Student: A phenylalanine sits one residue from the end of this target, the LEA-2 subgroup domain-containing late embryogenesis abundant protein from Phnomibacter. How does our 90-residue minibinder meet it?

Target sequence: MQKLVNIATLLLLLTACKAPQALQYNSIGAIQVQSIDMQTTDGIVDISFYNPNAFEVQLNRVEAVLSINNQPAGKANMDTLIAMTGLTNSTLPVRIQLNNQLLLGQSMQLLLGGSIPYQIEGFAMAGKKKPRWKIPFSQQGAFTRQMLEKLFR

Starting binder: SREERRQLREALRHLRDLLELLARRLERDPSPRARRMLRQAREDIREVDRIVRALDAGGDLADLIERMYPVAPHVMYAAMVLAAQEAAAQ

The two are predicted to dock like this:
Amino acid sequence: MQKLVNIATLLLLLTACKAPQALQYNSIGAIQVQSIDMQTTDGIVDISFYNPNAFEVQLNRVEAVLSINNQPAGKANMDTLIAMTGLTNSTLPVRIQLNNQLLLGQSMQLLLGGSIPYQIEGFAMAGKKKPRWKIPFSQQGAFTRQMLEKLFR
Amino acid sequence: SREERRQLREALRHLRDLLELLARRLERDPSPRARRMLRQAREDIREVDRIVRALDAGGDLADLIERMYPVAPHVMYAAMVLAAQEAAAQ
Repeated sequence: MQKLVNIATLLLLLTACKAPQALQYNSIGAIQVQSIDMQTTDGIVDISFYNPNAFEVQLNRVEAVLSINNQPAGKANMDTLIAMTGLTNSTLPVRIQLNNQLLLGQSMQLLLGGSIPYQIEGFAMAGKKKPRWKIPFSQQGAFTRQMLEKLFR
Repeated sequence: SREERRQLREALRHLRDLLELLARRLERDPSPRARRMLRQAREDIREVDRIVRALDAGGDLADLIERMYPVAPHVMYAAMVLAAQEAAAQ
């Protein structure tokens, strides 16, 4: 018992000093809709993040896919190198492209069935000096007819 | 079937309620795009009312469902435009 506790304590000390912390999402900032019609929506979304590490994090690639009813319906990307200063908020300009024709093809399910499930999956490339870490992310939810009712009020 | 007809009538009622909310929302916006969407919403309300009357008169369900199809994308497009405006106002 004594030897195992001593080894576990030493291992905890080794891991506590250098673990990088994940970037923290703050908010969606400015949205610039470049075009919207029956086929596509194109735009740029400013997303605010906080770097909780004391060191600079370089981020140079964000890629994400929006799926609706398990079908790819849109994508987001950022290919600009962003140097995120330690312990500071930063804004990332993310380009979005939505397939409105596919989204509109799901409209009957939303209006008649009340909801449509969605999922966002993607990754970012990040690192201290070089973007060596692939950081996956995912989120899911549902669009509801009640959301439309609120929007139209 | 009777159940299918009842379900379609309820769907048309919900769609009409959404179109009325949308029209009232668009009436507050003088922009050319909002005026075009408002004209479309009003046309869609009239079409929904015609479909309801045909349904009550015993019309063919498949034909009436097909007539309803173009209305739903109009509502969703308007939702996308209005959602983008709300986000930009943040």

Tutor: That is the target's Phe152, and the binder surrounds it with Leu22 and Arg25 from helix 1 and Val75, Ala79 and Leu82 from helix 3. Helix 3 also reaches the target's helical Leu104 and Met108 and its strand residues Ile31 and Ile36. All structures and outcomes here are computed, and none has been confirmed by experiment. Each design mutates the best binder so far, which we call the reference.

Student: Could A72V give the binder a tighter hold on the target?

Tutor: Yes, a tighter hold is predicted. Ala72 in helix 3 touches the target's Ser107 and Met108, whereas valine meets Leu104 and Ser107, plausibly offering the leucine more nonpolar surface. The whole binder also shifts: helix 1 gains contacts with target Met108 and Leu112 while binder Tyr69 and Met76 lose some, so the benefit may not be local. This becomes the reference.

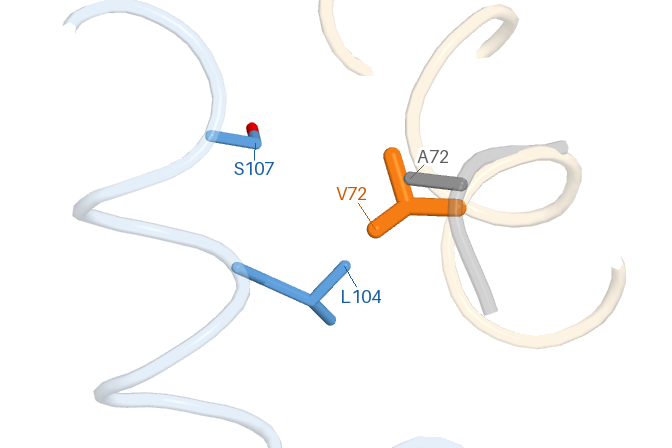
A72V beside target Leu104 and Ser107, with the old binder laid onto the new pose, the old side chain gray, the new one orange and target residues blue. Each close-up shows one of several predicted models, with close polar atoms joined by dashes; some don't hold up in repeat predictions, and the text doesn't count them.

Student: What is the expected binding outcome of L22Y, V75E and A84L?

Tutor: Probably much diminished binding, with no reliable placement of the binder. In the reference, binder Leu22 and Val75 lie against target Phe152, and Ala84 against target Ile31. A charged glutamate next to the aromatic ring may be costly, though either of the other, bulkier replacements could cause crowding.

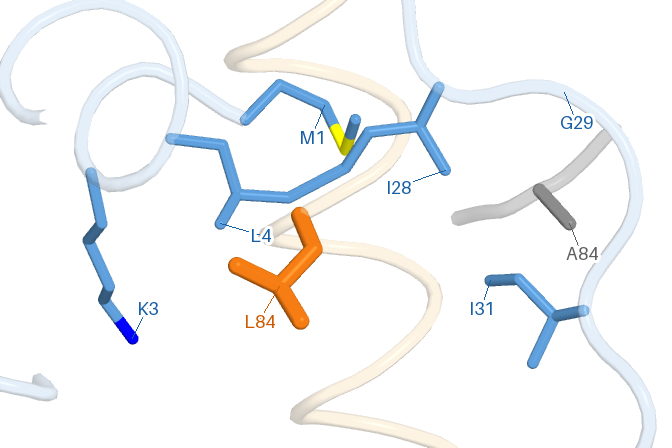
A84L laid onto the earlier pose, near target Ile28, Gly29 and Ile31.

Student: Is binding preserved, improved or reduced following M76Q, M80L, A83S and A84G?

Tutor: Improved, in the prediction. In helix 3, Met76 rests on target Leu103, while the glutamine replacing it touches Ile36 and hydrogen-bonds to Thr41 and Asn100. Binder Leu80 settles onto target Ile31 and Val33, which the methionine only grazes. Binder Ser83 and Gly84 sit more lightly than the alanines on target Leu151 and Ile31, respectively. The hydrogen bonds and better strand packing are likely contributors, but no mutation is tested alone. All four carry forward.

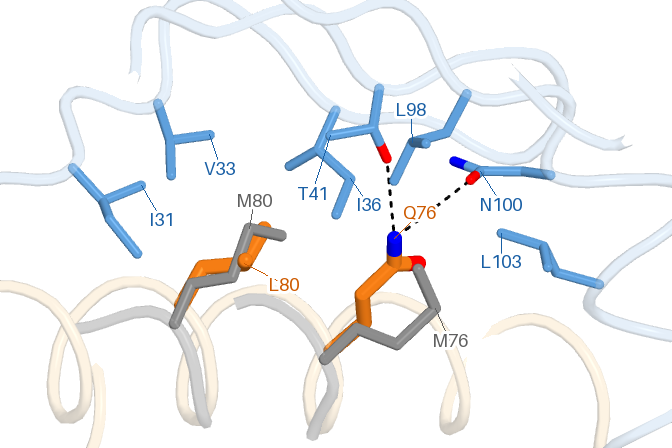
M76Q and M80L with target Ile31, Val33, Ile36, Thr41, Asn100 and Leu103.

Student: How would H14A, L18F and L21P change the binder's engagement with the target?

Tutor: They are predicted to weaken it sharply, and no trustworthy complex emerges. In the reference's helix 1, His14 touches target Leu111 and Arg145, Leu18 lies along Arg145, Leu148 and Glu149, and Leu21 meets Glu149. Alanine removes most of a side chain, phenylalanine adds bulk and proline tends to break a helix, so any could be responsible.

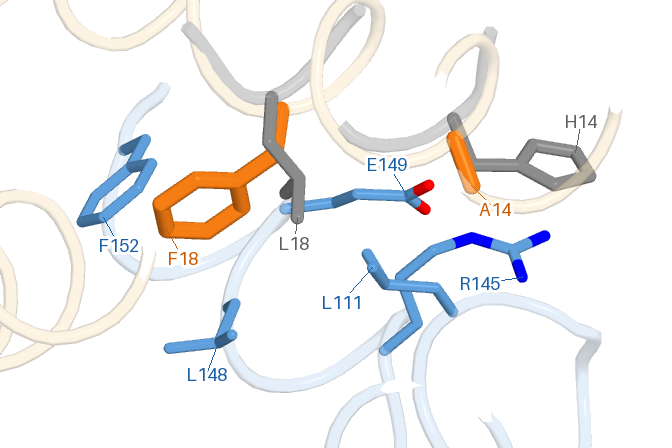
L18F and H14A laid onto the earlier pose, near target Leu111, Arg145, Leu148 and Glu149.

Student: Would a design with M68K, Y77V and A79N be preferred over the reference?

Tutor: No, the reference is expected to bind far better, and this design has no dependable pose. The original helix 3 residues all cover nonpolar parts of the target: Met68 on Met108, Tyr77 on Val33 and Ile36, and Ala79 on Phe152. Adding polar groups while shrinking the tyrosine probably spoils that match.

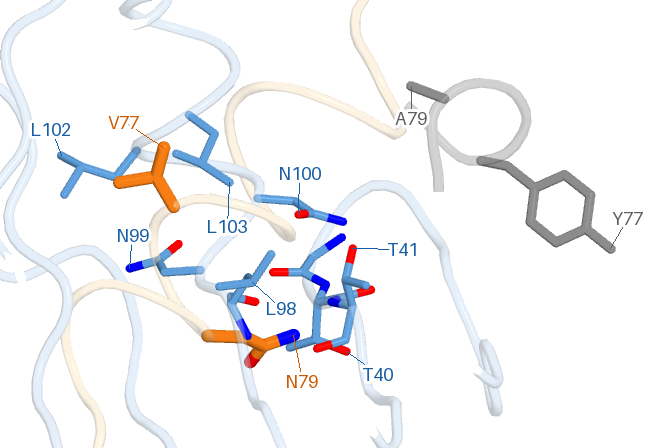
Y77V and A79N laid onto the earlier pose, with target Thr41, Leu98, Asn100 and Leu103.

Student: Could A11G, A78G, L82H and A87G tighten the hold?

Tutor: No, the computed hold is far looser, and the binder's position becomes uncertain. In the reference, Ala11 nestles among target Met108, Leu111 and Leu112. Binder Ala78 and Leu82 touch target Phe152, and Ala87 meets target Gly29. Glycines remove packing surface and tend to destabilize helices, while histidine is more polar than leucine. Both effects may contribute.

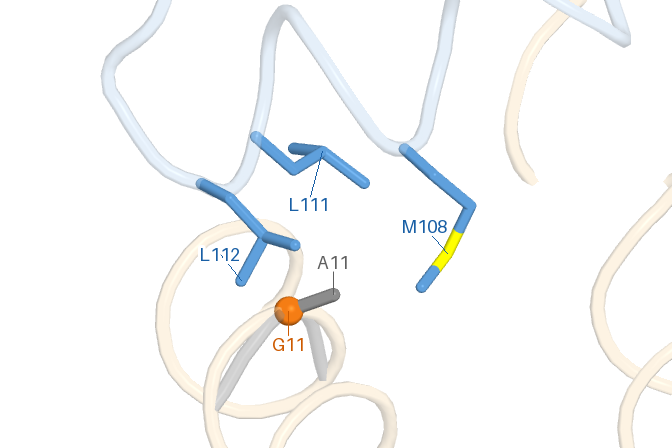
A11G laid onto the earlier pose, facing target Met108, Leu111 and Leu112.

Student: What outcome should we expect from V72Q?

Tutor: Probably a large loss of binding. The valine's contacts with target Leu104 and Ser107 give way to no convincing arrangement at all. With only one mutation, the loss belongs to this position. Valine outperforms both alanine and glutamine, which suggests a spot suited to a compact nonpolar side chain.

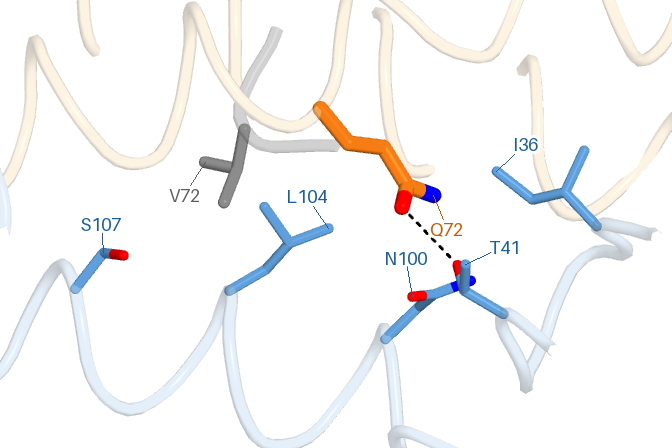
V72Q with target Asn100, Leu104 and Ser107.

Student: Do L22K, Q76N and A87R preserve, improve or reduce binding?

Tutor: They greatly reduce predicted binding, leaving the pose unresolved. Asparagine keeps the amide of binder Gln76 but is one carbon shorter, so it may not reach target Thr41 and Asn100. However, the design also puts charges where binder Leu22 meets target Phe152 and binder Ala87 meets target Gly29, so length alone cannot be blamed.

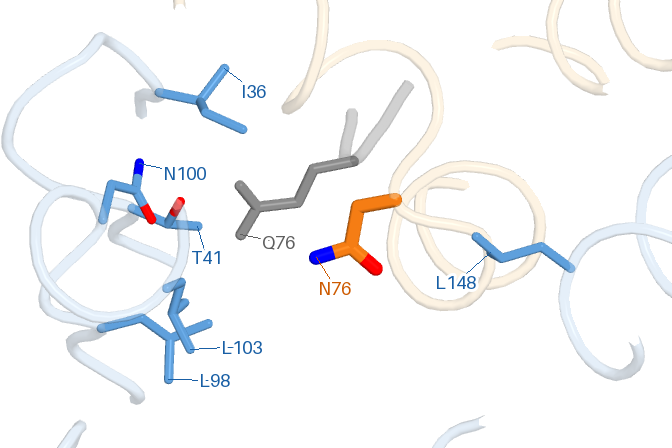
Q76N laid onto the earlier pose, near target Ile36, Thr41 and Asn100.

Student: What would E10R, L15F and E86I do to engagement?

Tutor: Modelled engagement weakens greatly, with no credible docking. In the reference, Glu10 and Leu15 of helix 1 touch target Leu112 and Leu111, respectively, and Glu86 of helix 3 just brushes target Leu151. The charge reversal or the larger ring could upset helix 1's fit, but their effects cannot be separated.

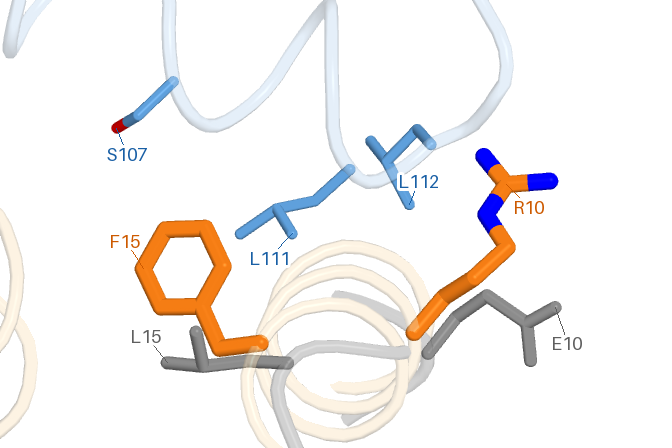
L15F and E10R laid onto the earlier pose, beside target Ser107, Leu111 and Leu112.

Student: Would L18F, L22M, P70K and V75I be preferred over the reference?

Tutor: No, the prediction strongly favors the reference and cannot place this design with confidence. Binder Leu22 and Val75 flank target Phe152 in the reference, Leu18 lies along the same target helix, and Pro70 touches the target's loop residue Met38. Apart from lysine, the replacements stay hydrophobic, so shape may matter here, unless the new charge accounts for the loss.

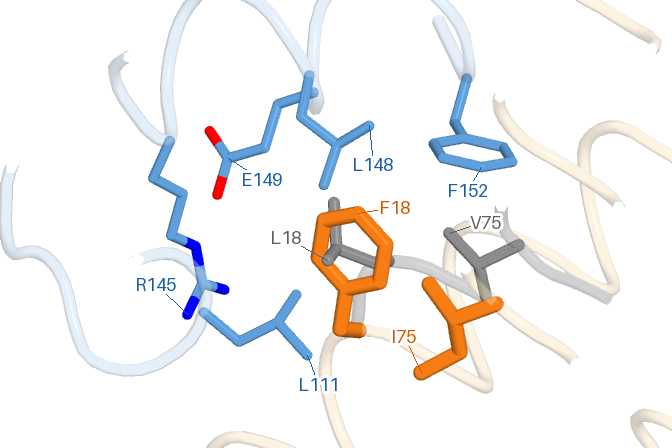
L18F and V75I with target Arg145, Leu148, Glu149 and Phe152.

Student: Could H14W, L18Y, L21H and P70R give a tighter hold?

Tutor: No, a much looser hold is expected, without a settled pose. Larger rings replace binder His14 and Leu18 beside target Arg145, and more polar residues replace Leu21 at target Glu149 and Pro70 at target Met38. Crowding is plausible. Each design with an aromatic residue at binder position 18 fares badly, though always alongside other mutations.

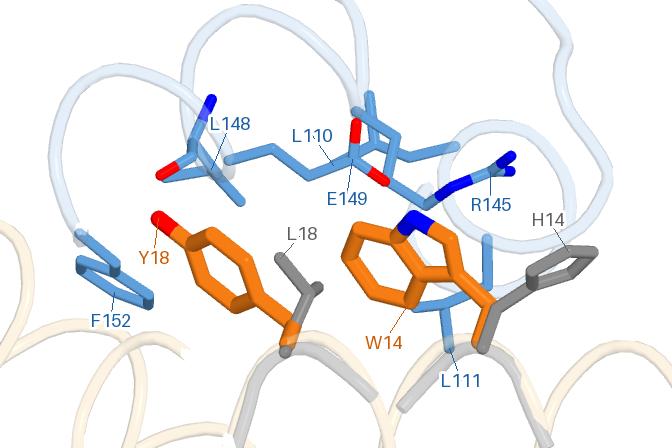
L18Y and H14W laid onto the earlier pose, near target Leu111, Arg145, Leu148 and Glu149.

Student: What is the expected outcome of R25Q?

Tutor: Probably greatly diminished binding. In the reference, Arg25 of helix 1 lies against target Phe152 and hydrogen-bonds to the backbone of target Leu151. With glutamine, no reliable complex appears. The shorter, neutral side chain may be unable to cover the ring and reach the backbone as arginine does.

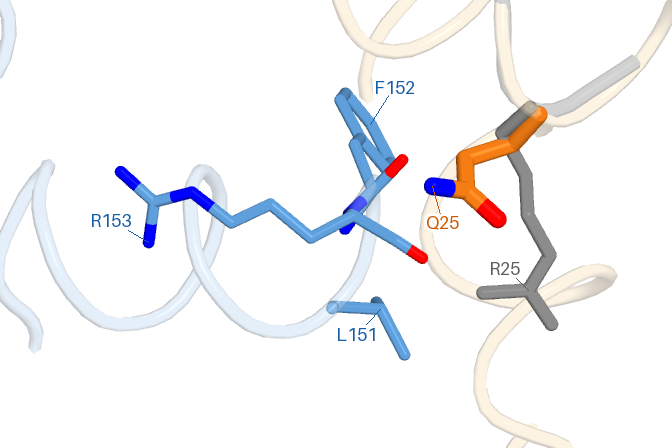
R25Q laid onto the earlier pose, beside target Leu151, Phe152 and Arg153.

Student: Is binding preserved, improved or reduced after L22F, Y77D, L80F and E86D?

Tutor: Heavily reduced, by the prediction, and the binding geometry is left in doubt. In the reference, binder Tyr77 and Leu80 together cover target Ile31, Val33 and Ile36. Aspartate would bring charge to that greasy strand surface, and the phenylalanines might crowd it or target Phe152. Binder Glu86 has little contact to lose, although its mutation cannot be ruled out.

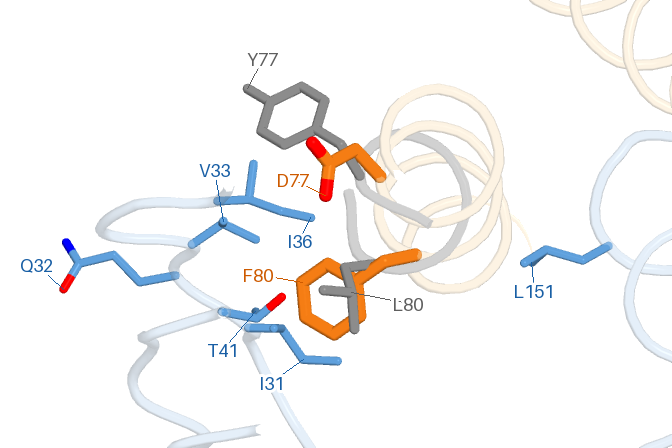
L80F and Y77D laid onto the earlier pose, over target Ile31, Val33 and Ile36.

Student: How would E10M change engagement?

Tutor: It weakens predicted engagement severely. Binder Glu10 touches target Leu112, and the methionine design has no well-defined pose. The contacts don't explain this, since methionine would ordinarily suit a neighboring leucine.

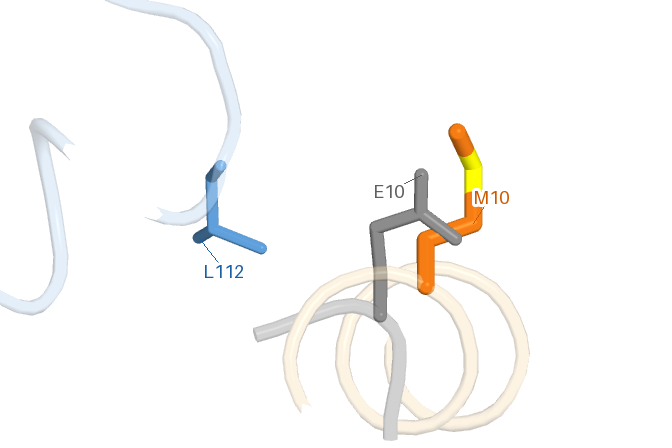
E10M next to target Leu112.

Student: Would a design with R50E, Y69E and P73L be preferred over the reference?

Tutor: Yes, it is predicted to bind far better. Pro73 in helix 3 touches target Ile36 and Met38, and leucine keeps both while reaching Asp37, Asn100 and Leu104. Binder position 69 touches target Leu104 as either tyrosine or glutamate, and position 50, in helix 2, has no consistent target contact either way. Elsewhere, binder Met68 gains target Leu111, and Gln76 loses its packing against target Ile36.

Leucine may help by bridging the target's strand, loop and helix, and removing proline may steady helix 3, but the two glutamates could contribute too. All three mutations are kept.

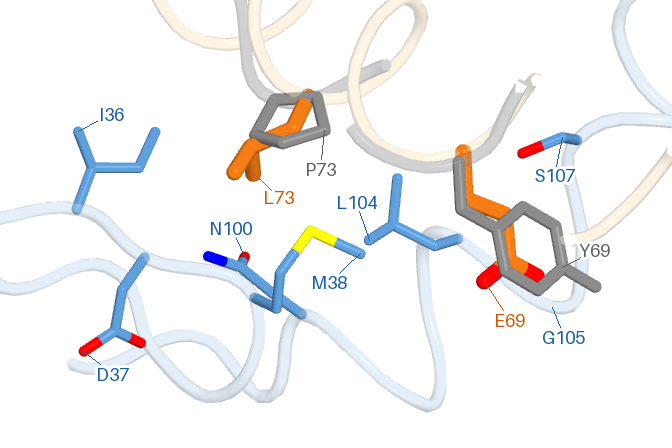
P73L and Y69E with target Ile36, Asp37, Met38, Asn100 and Leu104.

Student: Which design comes out best overall?

Tutor: That one, with far better predicted binding than the start. It carries R50E, Y69E, A72V, P73L, M76Q, M80L, A83S and A84G.

Final binder: SREERRQLREALRHLRDLLELLARRLERDPSPRARRMLRQAREDIREVDEIVRALDAGGDLADLIERMEPVVLHVQYAALVLSGQEAAAQ

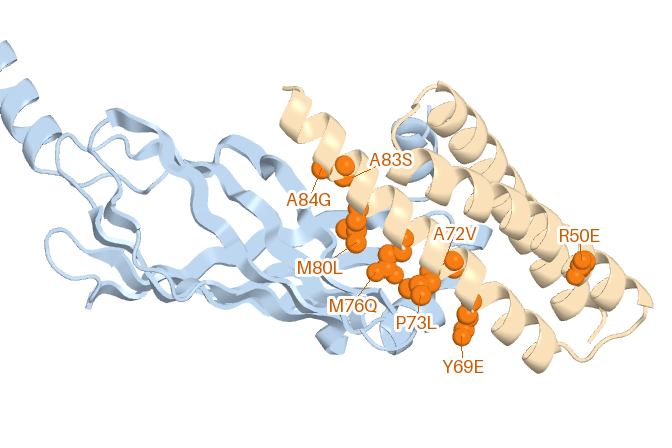
The whole final complex, with the target pale blue, the binder pale orange and side chains that differ from the start as orange spheres.

Student: So what does this target want from a binder?

Tutor: The predictions favor a broad, mostly nonpolar face built from helices 1 and 3. Single mutations give the clearest evidence: a compact valine at binder position 72 against target Leu104, arginine over glutamine at 25 beside target Phe152, and glutamate over methionine at 10, for unclear reasons.

Grouped mutations suggest leucine at 73 between target Ile36 and Leu104, glutamine at 76 to hydrogen-bond with target Thr41 and Asn100, and Tyr77 and Leu80 to cover the target's strand. They also favor keeping binder Leu22, Val75, Ala78, Ala79 and Leu82 around target Phe152, Ala11 by target Leu111, and Leu18 by target Leu148.

Designs fare poorly in the predictions when they put polar groups into the nonpolar cluster around Phe152, larger rings on helix 1's contact face, proline within helix 1, or glycines in place of well-packed alanines. Those changes come in combinations, so each is a risk to avoid whose individual cost is unknown.